Interviewer: What chemical problem does this site on the RloB domain-containing protein from Nocardia ninae pose?

Designer: Its helices mix charged side chains, many of them arginines, with nonpolar ones, so a binder must accommodate both. All structures and binding effects here are predictions from modelled interfaces, not measurements.

Interviewer: The target sequence is: MIFCEGINTEHDYLKAVKNLPHVRSNTSVRIELDPDQGAPLTLVQRAVARKQDKEIDECWCVFDVEWPQHHPNSSKAVELANAHGVGLAISNPCFELWLILHHRDHNAYIDTKCAESDSRKLDRREGKHIEAATVYMPLRMHAARRAAVLAKRHASNGNTLPDDNPSSSMYELPRTLERSQENSATDS

The starting minibinder, our first parent sequence, is: GFDELEEAAFAFYEDHEQYMYYLLDLMELAEEIYEESGGGASVKELIYAALEEIKDSDPYFFKVAREFLRWYLENNGEYDELYDYYMN

Predicted complex (target, then binder):
């Protein structure tokens, strides 16, 4: 079960992940997107409540750090998620940084407005939606590699949330889902 | 070296998107091996060392790494006794 702060680009991206042939064909794993948006602490509270359902194996929350205005309860959201085993996919400053990493490196500090502007220029989108299946799915490994390099750099410098701009842990969300494909990936 | 392995992993990924996380893990492991070697290891040497580390711990990861090795050598190299050892 996945809970997102936004419901346009985040949902477009995650629906495309869900529809990847190797993900969709795995009938032992069901991926559900919660239709409602929310602030980080609200999302984690909903995930904790939903995780009590025995049919739910994992819950994930997707949210932004956002500069210059940090969410006032982001630290509480992280603490609550960790205490209850809720997965977190956090992008600093925002989800659009994760989208930018599909197209190029970005190592310098960037605010939300610049990230939104750069992301729109890179994929030339006009609306609120992205062409996730055609534009972003083929580039996922490039983005994941770039995000991992950023994370190592911040760790080396002692930078932690919220001072880890730019970063995204978005690539961690589908990792467990895709590695649990052993039973359905016997293709010889 | 490692940069060549990274390029090869992305080329392999283009036709094997289901292997994404295994290729990311393979690149991370190969990078560690390359740094420990003082930066002298060839692509083939990196892949063989990675295979040795994972052969008993993760059967599916081992399968993916062997498919990558086969693909790499079909395009870039010569088979040897180590290839026969890991593929059989």
């Amino acid at each position: 079960m996945i809970f997102c702060e936004g419901i346009n680009t985040e949902h477009d991206y995650l629906k495309a992940v869900k529809n990847l042939p190797h993900v969709r064909s795995n009938t032992s794993v069901r991926i559900e997107l919660d239709p409602d948006q929310g602030a980080p602490l609200t999302l984690v509270q909903r995930a904790v409540a939903r995780k009590q359902d025995k049919e739910i194996d994992e819950c994930w929350c997707v949210f932004d750090v956002e500069w210059p205005q940090h969410h006032p309860n982001s630290s509480k959201a992280v603490e609550l998620a960790n205490a209850h085993g809720v997965g977190l996919a956090i992008s600093n400053p925002c989800f659009e940084l994760w989208l930018i990493l599909h197209h190029r490196d970005h190592n310098a500090y960037i605010d939300t407005k610049c990230a939104e502007s750069d992301s729109r220029k890179l994929d030339r989108r006009e609306g609120k939606h992205i062409e996730a299946a055609t534009v972003y799915m083929p580039l996922r490994m490039h983005a994941a590699r770039r995000a991992a390099v950023l994370a190592k750099r911040h760790a080396s410098n002692g930078n932690t949330l919220p001072d880890d701009n730019p970063s995204s842990s978005m690539y961690e969300l589908p990792r467990t889902l895709e590695r649990s494909q052993e039973n359905s990936a016997t293709d010889s | 070296g490692f940069d060549e392995l990274e390029e090869a992993a992305f080329a392999f990924y283009e036709d094997h998107e289901q292997y994404m996380y295994y290729l990311l893990d393979l690149m991370e492991l190969a990078e560690e091996i390359y740094e420990e070697s003082g930066g002298g290891a060839s692509v083939k040497e990196l892949i063989y060392a990675a295979l040795e580390e994972i052969k008993d711990s993760d059967p599916y990861f081992f399968k993916v790494a062997r498919e990558f090795l086969r693909w790499y050598l079909e395009n870039n190299g010569e088979y040897d006794e180590l290839y026969d050892y890991y593929m059989n």

Does F10W/E17D show enhanced affinity over it?

Designer: No, predicted affinity is greatly diminished. Binder F10 rests against target M141, H142 and R145, while binder E17 only grazes the target. The variant has no reliable pose. Tryptophan may be too bulky, but the substitutions cannot be separated.

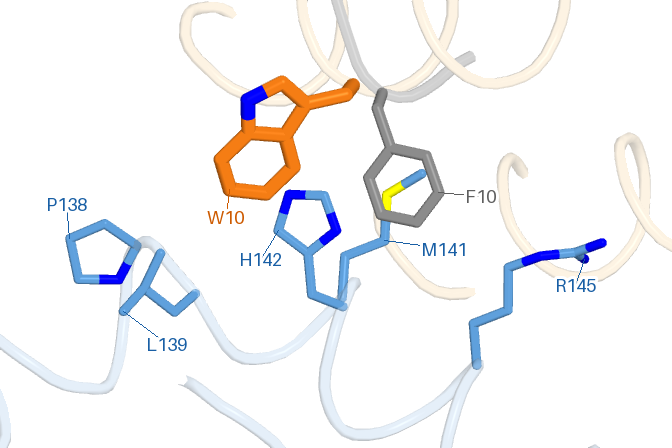
F10W near target M141, H142 and R145, with the old side chain gray, the new one orange and target residues blue. Each close-up shows one of several predicted models, with close polar atoms joined by dashes; only those that persist from model to model count as bonds in the text.

Interviewer: Would Y13I/Q18Y bind less well than the parent sequence?

Designer: Yes, less well in the model. Y13, in the binder's first helix, hydrogen-bonds to the target backbone at M137 and M141; isoleucine cannot, and hardly reaches M141. Loop position 18 keeps touching target H22. The pose shifts, and despite new salt bridges, binder L23 and L24 lose M141.

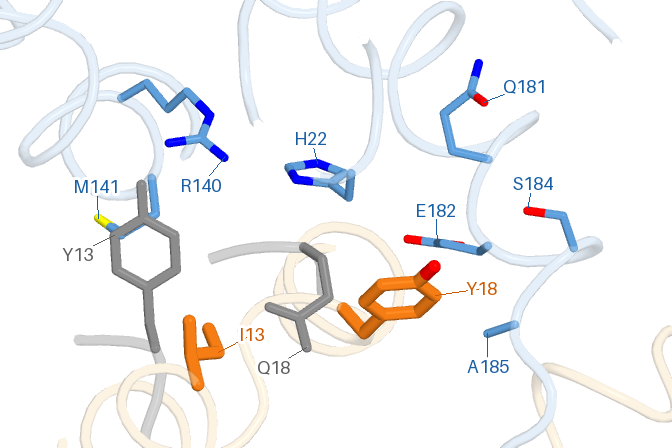
Y13I/Q18Y with target H22, R140 and M141.

Interviewer: If M20A were the only difference, would binding remain the same?

Designer: No, it is predicted to increase, so M20A is carried forward. Alanine, in the binder's second helix, still contacts target R140 and M141. Some contacts elsewhere go, but binder Y13 gains target H142, and binder E17 gains P138 and a backbone hydrogen bond to R140. The smaller side chain probably lets its neighbors settle closer.

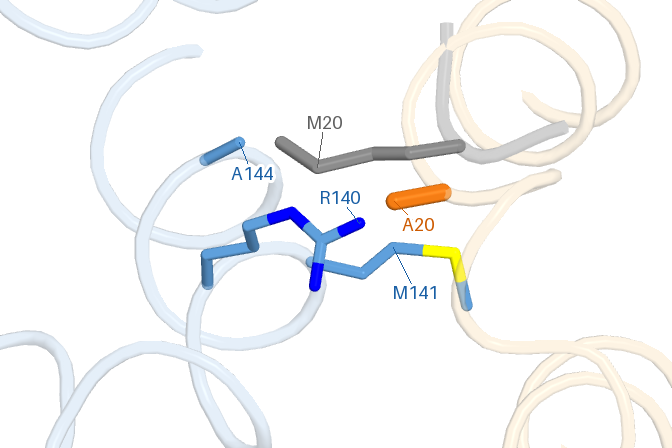
M20A with target R140, M141 and A144.

Interviewer: Does L24Q/F61D retain, exceed or fall short of the new parent sequence's binding?

Designer: It falls far short in the prediction, with no dependable pose. Binder L24 sits against target A144, R145 and Y171, where a polar amide may fit poorly. F61 only skims target R179, though aspartate could disturb the binder's fourth helix.

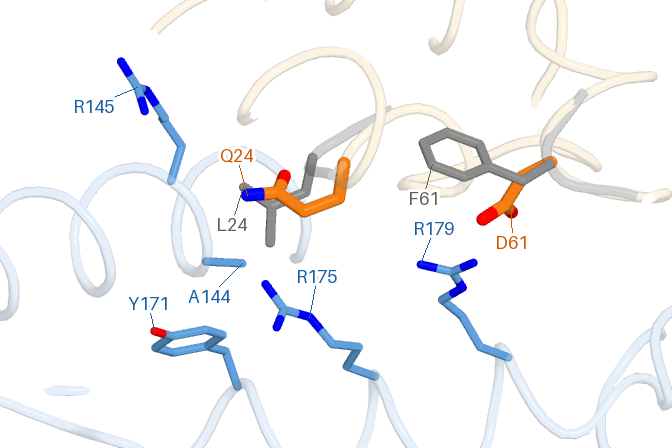
L24Q/F61D laid onto the parent sequence's pose, with target A144, R145, Y171 and R179.

Interviewer: Does Q18W/F61R enhance affinity?

Designer: No, computed affinity drops sharply. Tryptophan keeps the contact with target H22, but arginine loses F61's faint touch on target R179, and binder Y21 loses R179 too. Charge repulsion is plausible, though both variants with a charge at 61 fare badly, hinting at a structural role for phenylalanine.

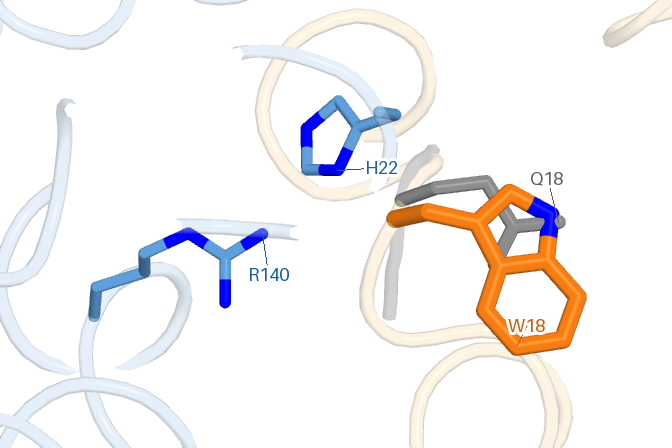
Q18W with target H22 and R140.

Interviewer: Would Y13Q/Y22D bind less well?

Designer: Yes, far less well, by prediction. Glutamine touches target M141 but lacks Y13's packing on P138 and H142 and its backbone hydrogen bonds, now to M137 and P138. Aspartate gives up binder Y22's contact with target R179 despite its complementary charge, and binder Y21 and D58 also lose that arginine. Either ring could matter.

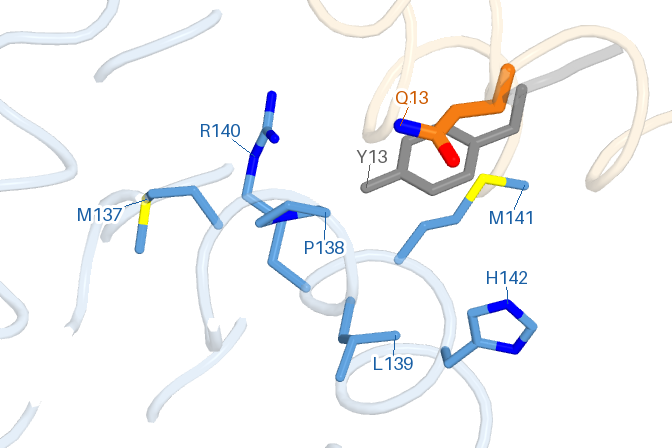
Y13Q with target M137, P138, M141 and H142.

Interviewer: With only E6V/Y13I changed, would binding stay the same?

Designer: No, a large decrease is expected. Valine replaces the salt bridge to target R145 with simple packing, isoleucine makes no lasting contact, and the pose shifts. Every replacement of binder Y13 accompanies a loss, suggesting that its ring and hydroxyl help position the binder, though none is tested alone.

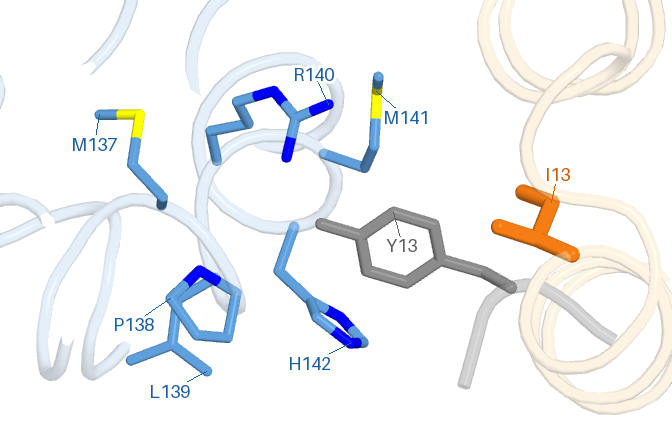
Y13I with target M137, P138, M141 and H142.

Interviewer: Does F10L/A20K retain, exceed or fall short of the parent sequence's binding?

Designer: It falls far short, and the model finds no convincing pose. Leucine removes the ring lying on target M141, H142 and R145. Lysine puts length and positive charge where alanine sits beside target R140. Either could be responsible.

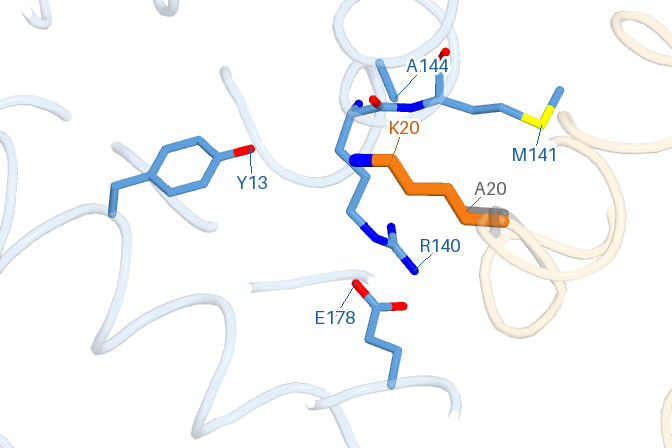
A20K laid onto the parent sequence's pose, with target R140, M141 and A144.

Interviewer: Does Y22H/E35D show enhanced affinity?

Designer: No, predicted affinity is comparable, and the parent sequence stays. The binder's histidine packs on target R179 as tyrosine does, so a ring may suffice. The shorter aspartate loses E35's salt bridge to target K152 at little apparent cost, while binder Y60 regains target E182.

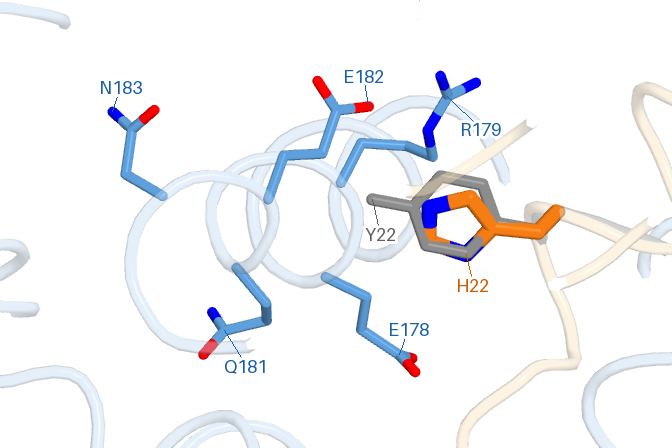
Y22H with target E178, R179 and E182.

Interviewer: Would D58E/F61Y bind less well?

Designer: No, about as well in the model, and neither is kept. The binder's loop acid still pairs with target R179, and the ring at 61 still just brushes it. Both substitutions preserve the chemistry.

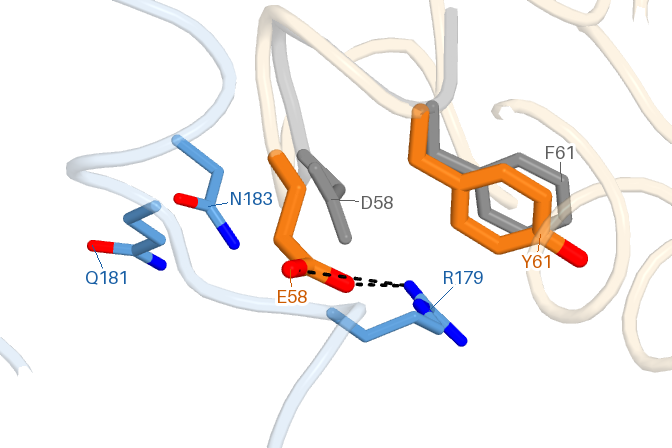
D58E/F61Y with target R179, Q181 and N183.

Interviewer: If E6Q/A9L were the only difference, would binding be unchanged?

Designer: No, it is predicted to increase, and both enter the parent sequence. Glutamine turns the salt bridge with target R145 into a hydrogen bond; leucine, like alanine, only grazes target M141. Binder M27 gains R145, while binder F2 loses R145 and A20 loses M141. These contacts do not clearly explain the gain.

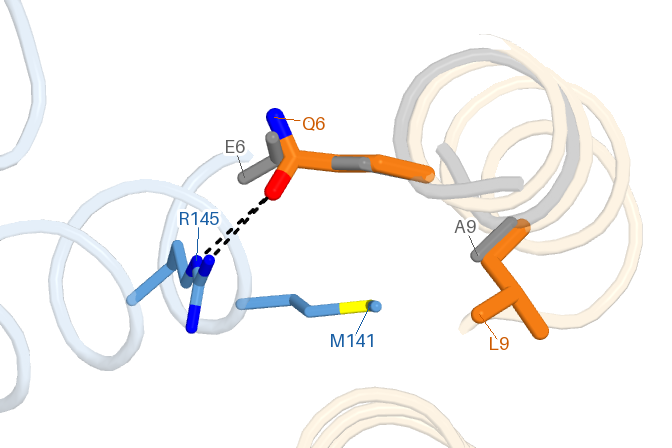
E6Q/A9L with target M141 and R145.

Interviewer: Does F62Y/R66K retain, exceed or fall short of that binding?

Designer: It retains it, by prediction, and is not adopted. Both positions are in the binder's fourth helix, without stable target contact before or after.

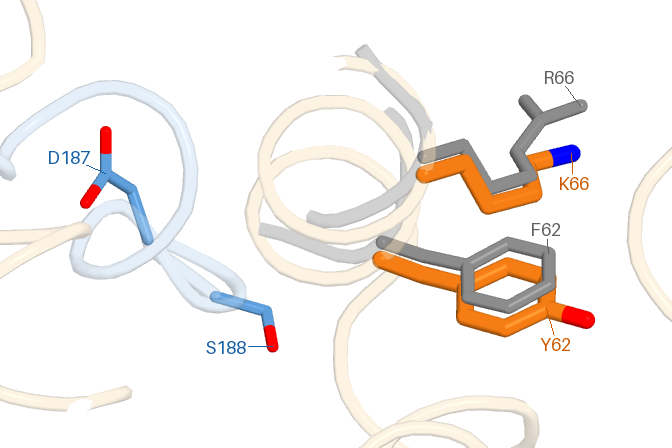
F62Y/R66K with target D187 and S188.

Interviewer: Does Q6M/F10I enhance affinity?

Designer: No, modelled affinity is much diminished. Methionine packs on target R145 without glutamine's hydrogen bond. Isoleucine keeps target H142 but loses M141 and R145, and binder Y13 and L23 lose contacts too. Phenylalanine's flat ring may support this whole patch, although position 6 could share the blame.

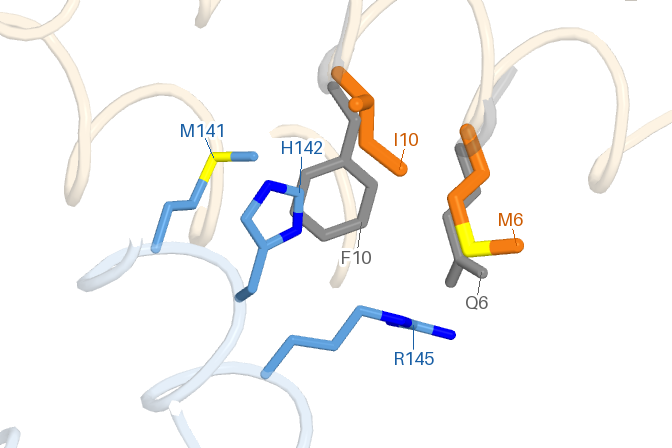
Q6M/F10I with target M141, H142 and R145.

Interviewer: Would R66L bind less well?

Designer: No, it is expected to bind about as well, so the parent sequence stands. Neither side chain holds on to the target, and new packing of binder Y22 and Y60 on target E182 brings no evident benefit.

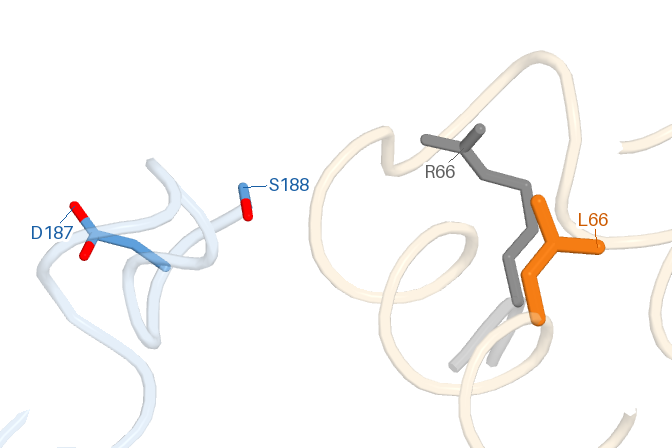
R66L with target D187 and S188.

Interviewer: With Y21F/E28L as the only difference, would binding remain the same?

Designer: No, predicted binding increases, and both are kept. In the binder's second helix, phenylalanine loses target A144 but retains R140, P174, R175, E178 and R179. Leucine trades a salt bridge with target R175 for packing on A148. Binder F2 regains target R145, and binder Y13 hydrogen-bonds to R140. Nonpolar packing may suit this stretch, but neither substitution is isolated.

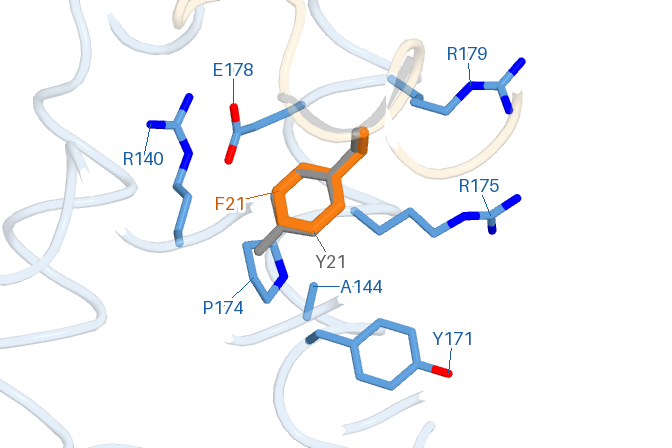
Y21F with target R140, P174, R175, E178 and R179.

Interviewer: Which design is best overall?

Designer: The one carrying E6Q/A9L/M20A/Y21F/E28L, predicted to bind far better than the start, with a confidently modelled interface: GFDELQEALFAFYEDHEQYAFYLLDLMLLAEEIYEESGGGASVKELIYAALEEIKDSDPYFFKVAREFLRWYLENNGEYDELYDYYMN

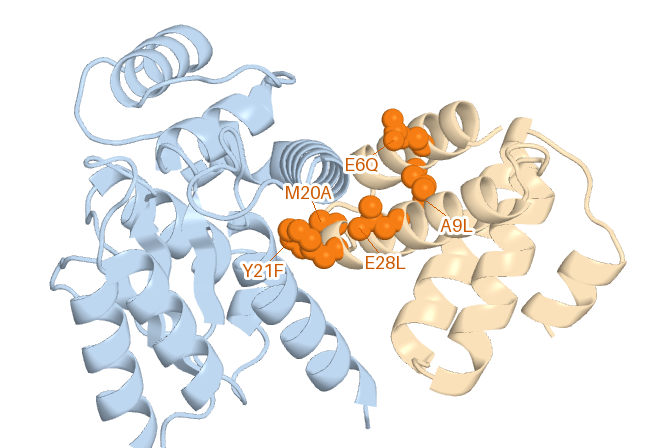
The final complex, with the target pale blue, the binder pale orange and side chains differing from the start as orange spheres.

Interviewer: What does this target want from a binder?

Designer: The predictions favor binder F10 and Y13 over the target's M141 and H142, with the tyrosine hydrogen-bonding to nearby backbone. They favor a small residue at binder 20, rings at 21 and 22 against target R179, leucines at 24 and 28 on the target's A144 and A148, and glutamine at 6 beside target R145. Binder D25, E31 and D58 pair with target arginines, though D25 and E31 are untested, and the best design does without salt bridges from 6 and 28. Binder 62 and 66 tolerate the changes tried.

The predictions disfavor replacing F10 or Y13, lysine at 20, aspartate at 22, glutamine at 24 and charge at 61. Those cautions all come from paired substitutions; only M20A improves predicted binding in isolation.